# A minibinder against a Pseudovibrio DUF1330 protein

The target, a DUF1330 domain-containing protein from Pseudovibrio: MPKAYWVARVNIKDPDIYRFYMEAAPSVLRKHTGRILARGDKAEQLEGQEYHRHVIVEFDSMEDALNCYHSPEYQTAREFRNGIADVETVIVEGVD

The starting minibinder: SEEIEEVEGMSLEELKEFMEKLVKEVEEAKKKVPDDKKTRILIDILTKAGDSLQDFLNSESGEDPDEDDLDVLKDMLKVLIRIIRALQ

Predicted starting complex, target first:
């Protein structure tokens, strides 16, 4: 069963409030088999629109990643960042 | 804060008691009239997180929550504590 990759790019308007999302979200991701592979510690913008933060999360399956995103606990955490960040998120199936 | 560190060490029974107390504190904090955009956002987050806790307290379960569920709960409680204390 191929892995799935949650890829997010974020422009943060209010870092102090965004930290509440960052506090709440990682345990939700882990509950749904999510494993953070990259979290914007060091990034080089080479082309296109610049983003403040980049996150790559690996899930055991596309179903797990979708279940995470749509779960009540993730949707609650997501609401903490409404209006204070521009977020682009895609879930992509891995090649295996 | 010492409350946040205490959450880390709580048993399920202690967490449930703490959540009931915290839900009451959420209701008191929501009575505060926002005087700026940031305060309004904090109250909105507090409301949503408090509703999530209340849903957990009202849920029926045939089995105890596992460690992943407890981690989610503890993280939510820490967010609530930080917001409540910021509004005081």
């Amino acid at each position: 069963m191929p892995k799935a990759y949650w890829v997010a790019r974020v422009n943060i308007k209010d870092p102090d409030i965004y930290r509440f999302y960052m506090e709440a979200a990682p345990s939700v991701l882990r509950k749904h088999t999510g494993r953070i592979l990259a979290r914007g510690d060091k990034a080089e913008q080479l082309e296109g629109q610049e983003y403040h933060r980049h996150v790559i999360v690996e899930f055991d399956s596309m179903e797990d990643a979708l279940n995470c995103y749509h779960s009540p606990e993730y949707q609650t955490a997501r609401e903490f960042r409404n209006g204070i960040a521009d977020v682009e998120t895609v879930i992509v199936e891995g090649v295996d | 804060s010492e409350e946040i560190e205490e959450v880390e060490g709580m048993s399920l029974e202690e967490l449930k008691e703490f959540m009931e107390k915290l839900v009451k504190e959420v209701e008191e904090a929501k009575k505060k009239v926002p005087d700026d955009k940031k305060t309004r956002i904090l109250i909105d987050i507090l409301t949503k997180a408090g509703d999530s806790l209340q849903d957990f307290l009202n849920s029926e379960s045939g089995e105890d929550p596992d460690e992943d569920d407890l981690d989610v709960l503890k993280d939510m409680l820490k967010v609530l504590i930080r917001i409540i204390r910021a509004l005081q």

The site was largely helical, with the target's hydrophobic Ile17, Phe20 and Phe80 bordered by charged residues such as Asp14, Asp16, Glu23, Lys31 and Glu79. The binder met it with helices 3 and 4. All structures were computed, so every effect on binding is a prediction. Each round was compared with the baseline, the best design up to that point.

## Along the two contact helices

Round 1 changed binder Ser52 to Asn, Val72 to Leu and Arg82 to Gln, and the modelled interface deteriorated. Leu72 reached target Glu73 but left Ser27 and Lys31, while Asn52 settled against target Thr76. Neutral Gln82 exchanged a salt bridge to target Glu23 for hydrogen bonds, possibly a poor trade.

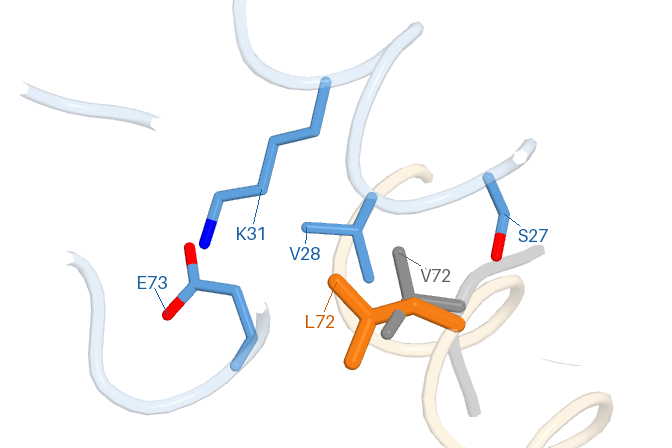
Val72 to Leu near target Ser27, Val28, Lys31 and Glu73, with the old side chain gray, the new one orange and target residues blue. Throughout, dashed lines are the polar contacts of just the one model drawn; a bond that most other predictions lack is treated as absent in the text.

Round 2 tried Lys38 to Arg, Asp68 to Glu and Asp75 to Gly. The modelled interface deteriorated sharply. Arg38 kept the salt bridge to target Asp14 but not Asp16, and Glu68 still lay against target Lys31. Gly75 lost the hydrogen bond to target Ser27 and, being flexible, may have loosened helix 4.

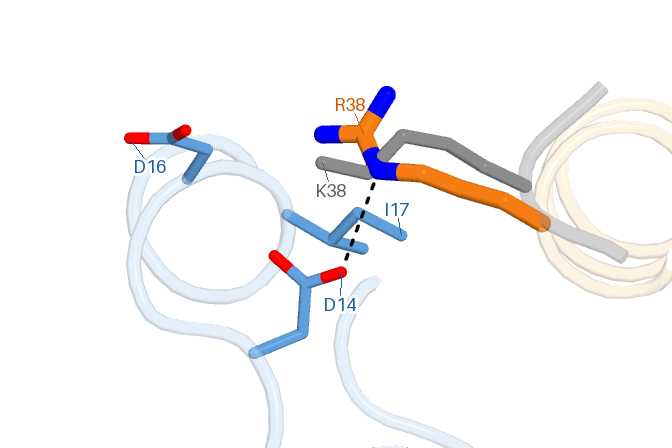
Lys38 to Arg beside target Asp14, Asp16 and Ile17.

With Lys48 to Arg, Phe56 to Val and Ser59 to Met in round 3, the modelled interface improved. Val56 and Met59 both rested on target Pro72, where their predecessors had made no lasting contact. Covering that nonpolar ring plausibly helped, although Arg48 touched target Glu79 without the former salt bridge. All three replacements entered the baseline.

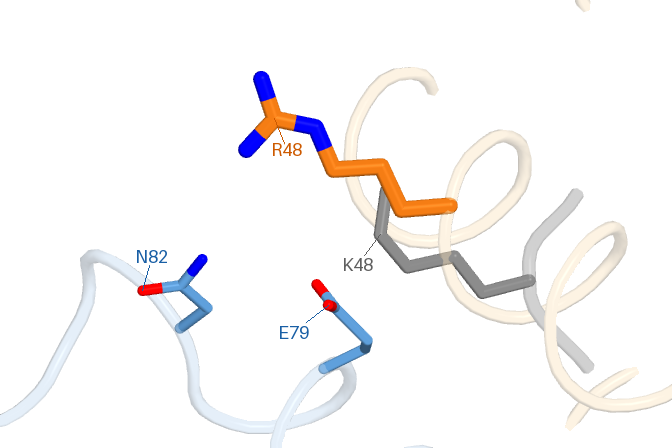
Lys48 to Arg near target Glu79 and Asn82.

Round 4 combined Ala49 to Leu, Leu53 to Thr and Asp71 to Gln, and the modelled interface deteriorated. Leu49 met target Phe80 as alanine had, Thr53 lost a faint contact with target Thr76, and Gln71 leaned on target Ser27. Binder Val56 came off target Pro72, perhaps because the bulkier leucine shifted helix 3.

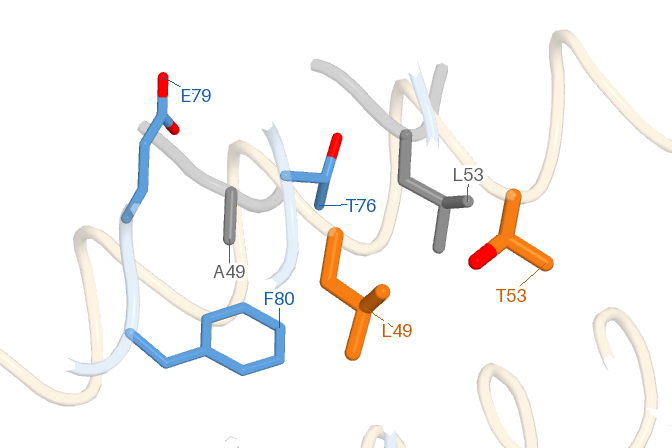
Ala49 to Leu and Leu53 to Thr near target Thr76, Glu79 and Phe80.

## The polar rim

In round 5, Lys38 to Met, Asp75 to Ala and Arg82 to Lys made the modelled interface deteriorate. Met38 stayed on target Ile17 but could not pair with Asp14 or Asp16, and Ala75 gave up the hydrogen bond to target Ser27. Lys82 preserved the bridge to target Glu23, leaving the other two replacements the likelier causes.

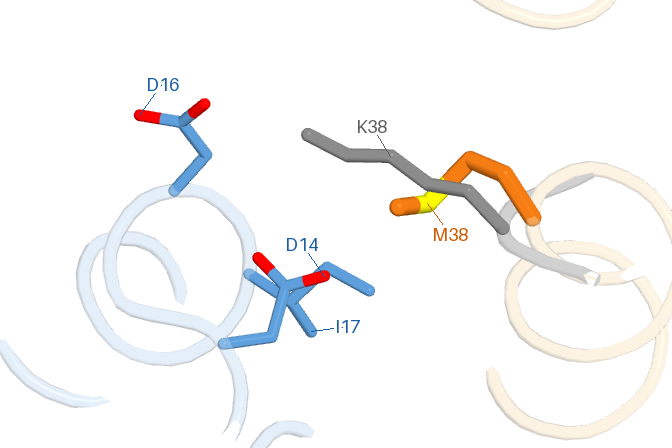
Lys38 to Met beside target Asp14, Asp16 and Ile17.

Round 6 brought Lys38 to Arg, Ala49 to Gly and Leu70 to Lys, and the modelled interface held about level. Arg38 paired with both target Asp14 and Asp16, Gly49 only grazed target Phe80, and binder position 70 stayed out of contact. Alanine's packing seemed dispensable here, perhaps because binder Met76 regained target Phe80.

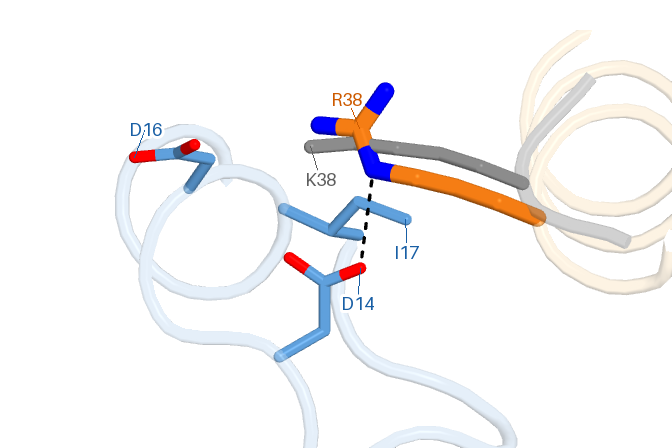
Lys38 to Arg near target Asp14, Asp16 and Ile17.

Round 7 changed Glu60 to Lys, Asp71 to Glu and Met76 to Leu. The modelled interface improved. Lys60 turned a like-charge encounter with target Glu73 into a salt bridge, though it sat near target Lys31. The longer Glu71 bridged to target Arg30, while Leu76 kept methionine's contacts with target Glu73, Thr76 and Ala77. Better charge matching probably contributed, and all three were carried forward.

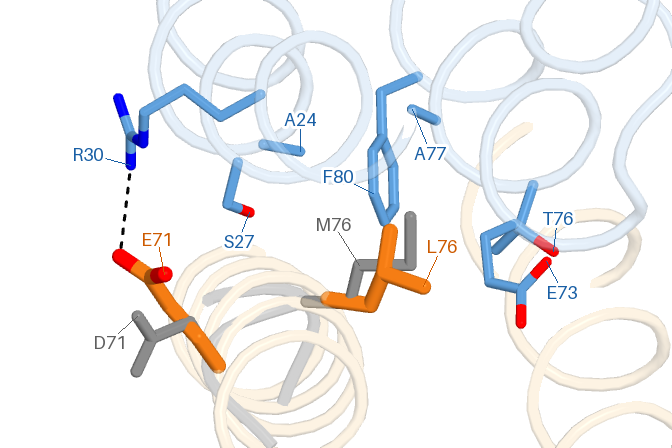
Met76 to Leu and Asp71 to Glu among target Ser27, Arg30, Glu73, Thr76 and Ala77.

After Gly9 to Thr, Glu13 to Asp and Arg82 to Lys in round 8, the modelled interface was essentially unchanged. Binder positions 9 and 13 lay outside the interface. Lys82 reproduced arginine's packing on target Phe20 and its bridge to Glu23, suggesting that either positive side chain served.

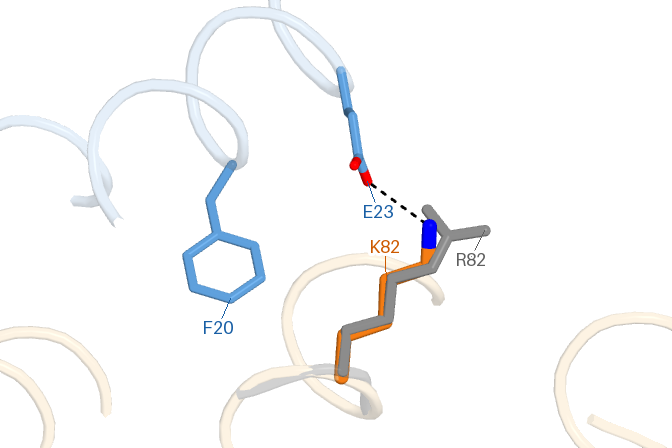
Arg82 to Lys beside target Phe20 and Glu23.

## Helix 3 and its neighbours on the target

Round 9 introduced Ala49 to Leu, Ser52 to Asn and Asp68 to Glu, and the modelled interface deteriorated. Leu49 spread across target Thr76, Glu79 and Phe80, but Asn52 lost serine's hydrogen bond to Thr76. Glu68 remained on target Lys31. Binder Met59 left target Pro72 and binder Lys38 lost target Asp14, so added bulk may have displaced helix 3.

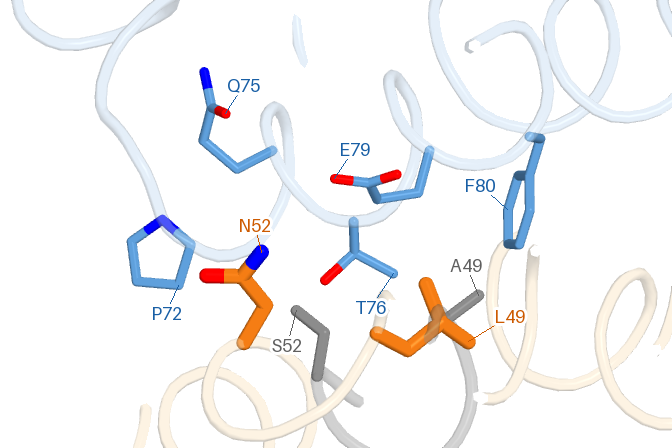
Ala49 to Leu and Ser52 to Asn near target Gln75, Thr76, Glu79 and Phe80.

In round 10, Lys38 to Arg, Leu80 to Val and Arg82 to Lys left the modelled interface much as it was. Arg38 retained target Asp14 and Ile17 while losing Asp16, and Lys82 kept target Glu23. Binder Val80 sat more closely against target Phe80, without evident net benefit.

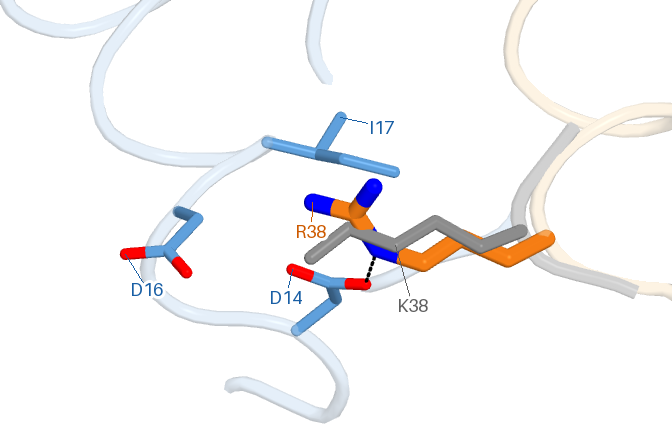
Lys38 to Arg next to target Asp14, Asp16 and Ile17.

Round 11 tested Lys38 to Tyr, Ile45 to Leu and Arg48 to Leu. The modelled interface deteriorated severely, and the binder could not be placed reliably, so its new contacts were unknown. Removing positive charges near target Asp14, Asp16 and Glu79 may have mattered, as may reshaping the side chain that had rested on target Phe80.

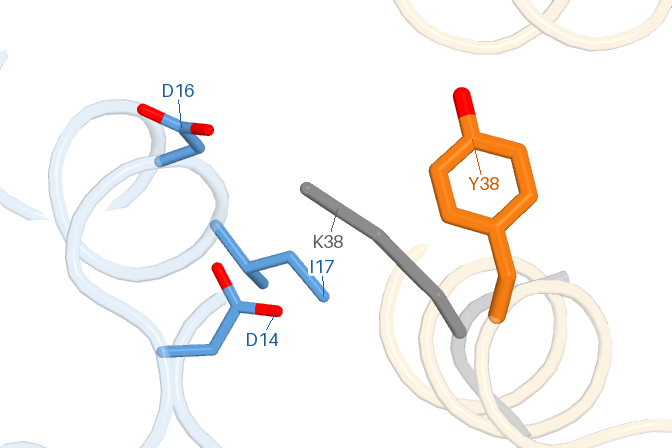
Lys38 to Tyr, laid onto the earlier design's pose, near target Asp14, Asp16 and Ile17.

Leu42 to Gln, Lys60 to Val and Leu76 to Gly followed in round 12, and the modelled interface deteriorated greatly. No dependable binding arrangement emerged. Judging from the baseline, Gln42 would put a polar group against target Ile17, Val60 could not bridge to target Glu73, and Gly76 would leave a hollow over target Thr76 and Ala77.

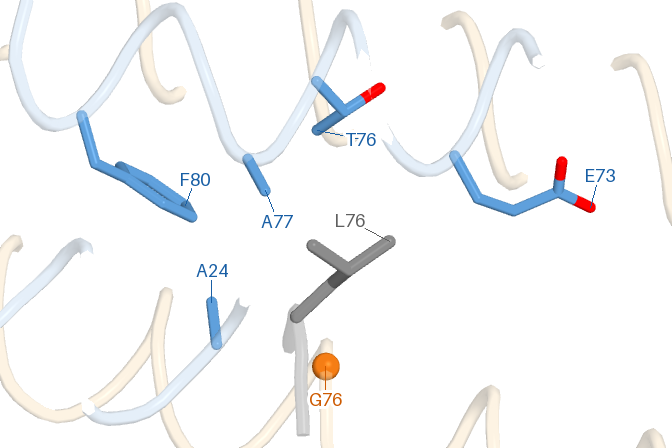
Leu76 to Gly, laid onto the earlier design's pose, near target Glu73, Thr76 and Ala77.

With Ala49 to Ser, Ser52 to Thr and Lys60 to Tyr, round 13 saw the modelled interface deteriorate. Thr52 kept the hydrogen bond to target Thr76, but polar Ser49 only brushed target Phe80, and Tyr60 offered target Glu73 a hydrogen bond instead of a salt bridge. Binder Val79 also withdrew from target Glu23 and Ala24. No single cause could be separated.

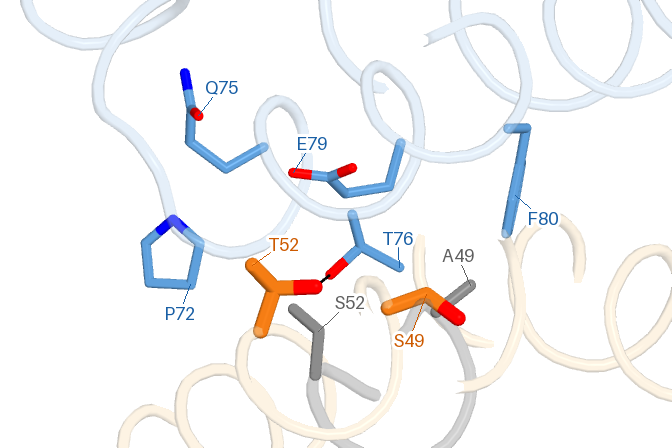
Ser52 to Thr and Ala49 to Ser near target Gln75, Thr76, Glu79 and Phe80.

## Helix 4 and the surrounding packing

Round 14 changed Leu42 to Met, Val79 to Phe and Arg82 to Phe, and the modelled interface deteriorated steeply. Met42 still met target Ile17. Phe79 reached target Ile17 and Tyr21 while leaving Glu23 and Ala24, and Phe82 forfeited the bridge to Glu23. Binder Lys38 and Ile41 lost packing too, suggesting that the large rings disturbed the fit.

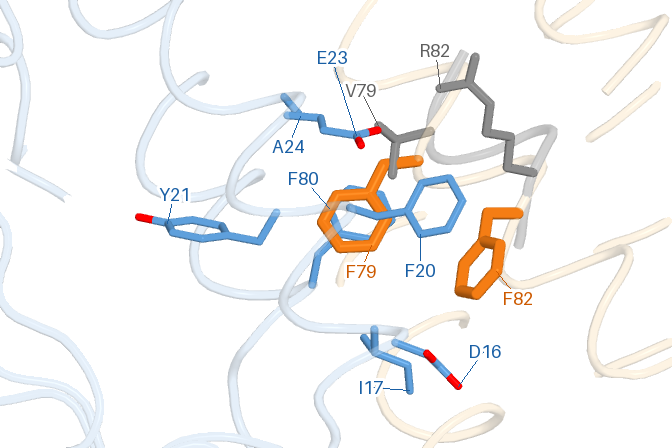
Val79 to Phe and Arg82 to Phe among target Ile17, Phe20, Tyr21, Glu23 and Phe80.

Round 15 used Lys38 to Arg, Val56 to Ile and Leu76 to Ile. The modelled interface stayed about the same. Arg38 again held target Asp14 without Asp16, Ile56 kept target Pro72 and Glu73, and Ile76 traded target Ala77 for Phe80. Binder Met59 left target Pro72 and binder Lys60 lost its salt bridge, so neither contact appeared indispensable.

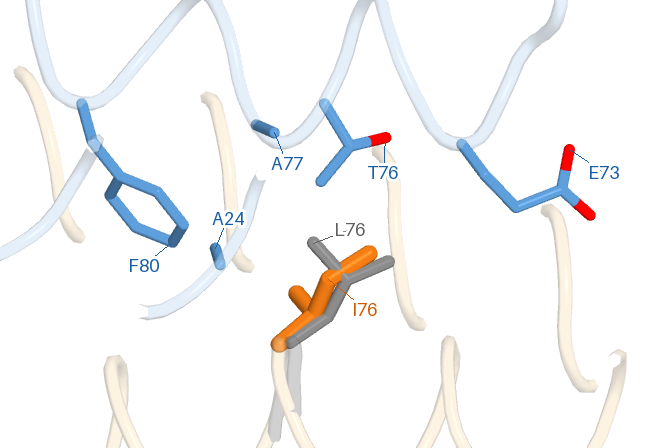
Leu76 to Ile near target Glu73, Thr76, Ala77 and Phe80.

In round 16, Val56 to Ser, Asp69 to Glu and Leu80 to Val made the modelled interface deteriorate markedly. Ser56 scarcely reached target Pro72, and Glu69 touched target Lys31 without aspartate's salt bridge. The contacts of binder Met59 and Lys60 with target Pro72 and Glu73 also vanished. Val80, again on target Phe80, had been tolerated in round 10, which pointed toward the other two replacements.

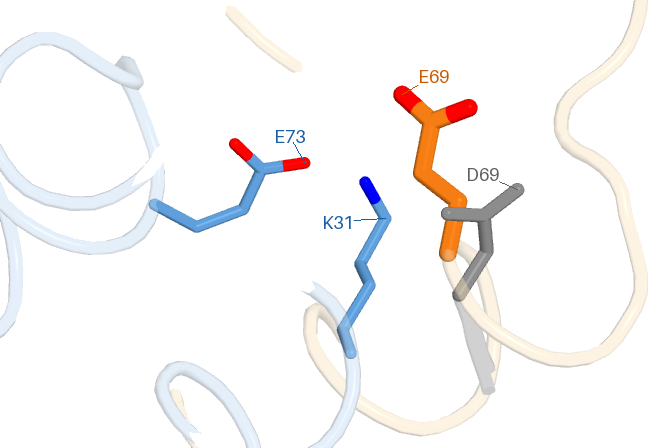
Asp69 to Glu near target Lys31 and Glu73.

## What the target asks of a binder

The best design came from round 7 and carried the replacements of rounds 3 and 7. Its modelled interface was confidently predicted and improved on the start.

Its sequence: SEEIEEVEGMSLEELKEFMEKLVKEVEEAKKKVPDDKKTRILIDILTRAGDSLQDVLNMKSGEDPDEDDLEVLKDLLKVLIRIIRALQ

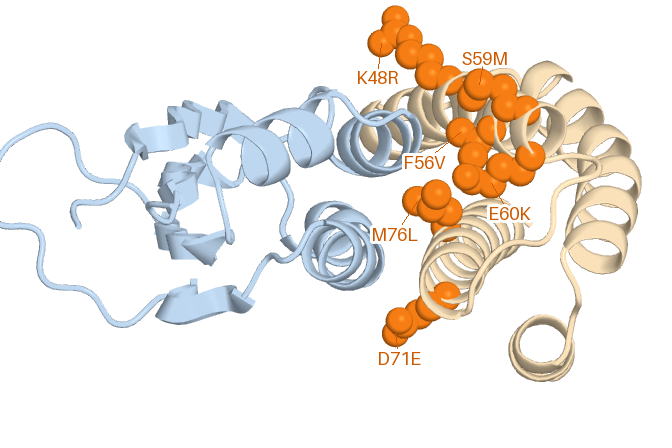
The final complex, with the target pale blue, the binder pale orange and side chains that differ from the start as orange spheres.

Because replacements came in groups, individual preferences remained inferences. The predictions favored aliphatic side chains in the centre: binder Leu42 on target Ile17, Ile45 on target Phe80, Val79 and Ile83 on target Phe20 and Phe80, and Leu or Ile at 76 over target Thr76. Target Pro72 suited Val or Ile at binder position 56, with Met59 alongside. Small residues fitted best at binder positions 49 and 52.

Around the rim, the predictions favored complementary charge: Lys or Arg at binder position 38 for target Asp14 and Asp16, either at 82 for target Glu23, and Lys60 for target Glu73. On the acidic side, binder Asp69 paired with target Lys31 and Glu71 with target Arg30, while Asp75 hydrogen-bonded to target Ser27.

The modelled outcomes argued against removing these charges, enlarging binder positions 49 or 79, placing polar groups at 42 or 56, and putting glycine at 75 or 76.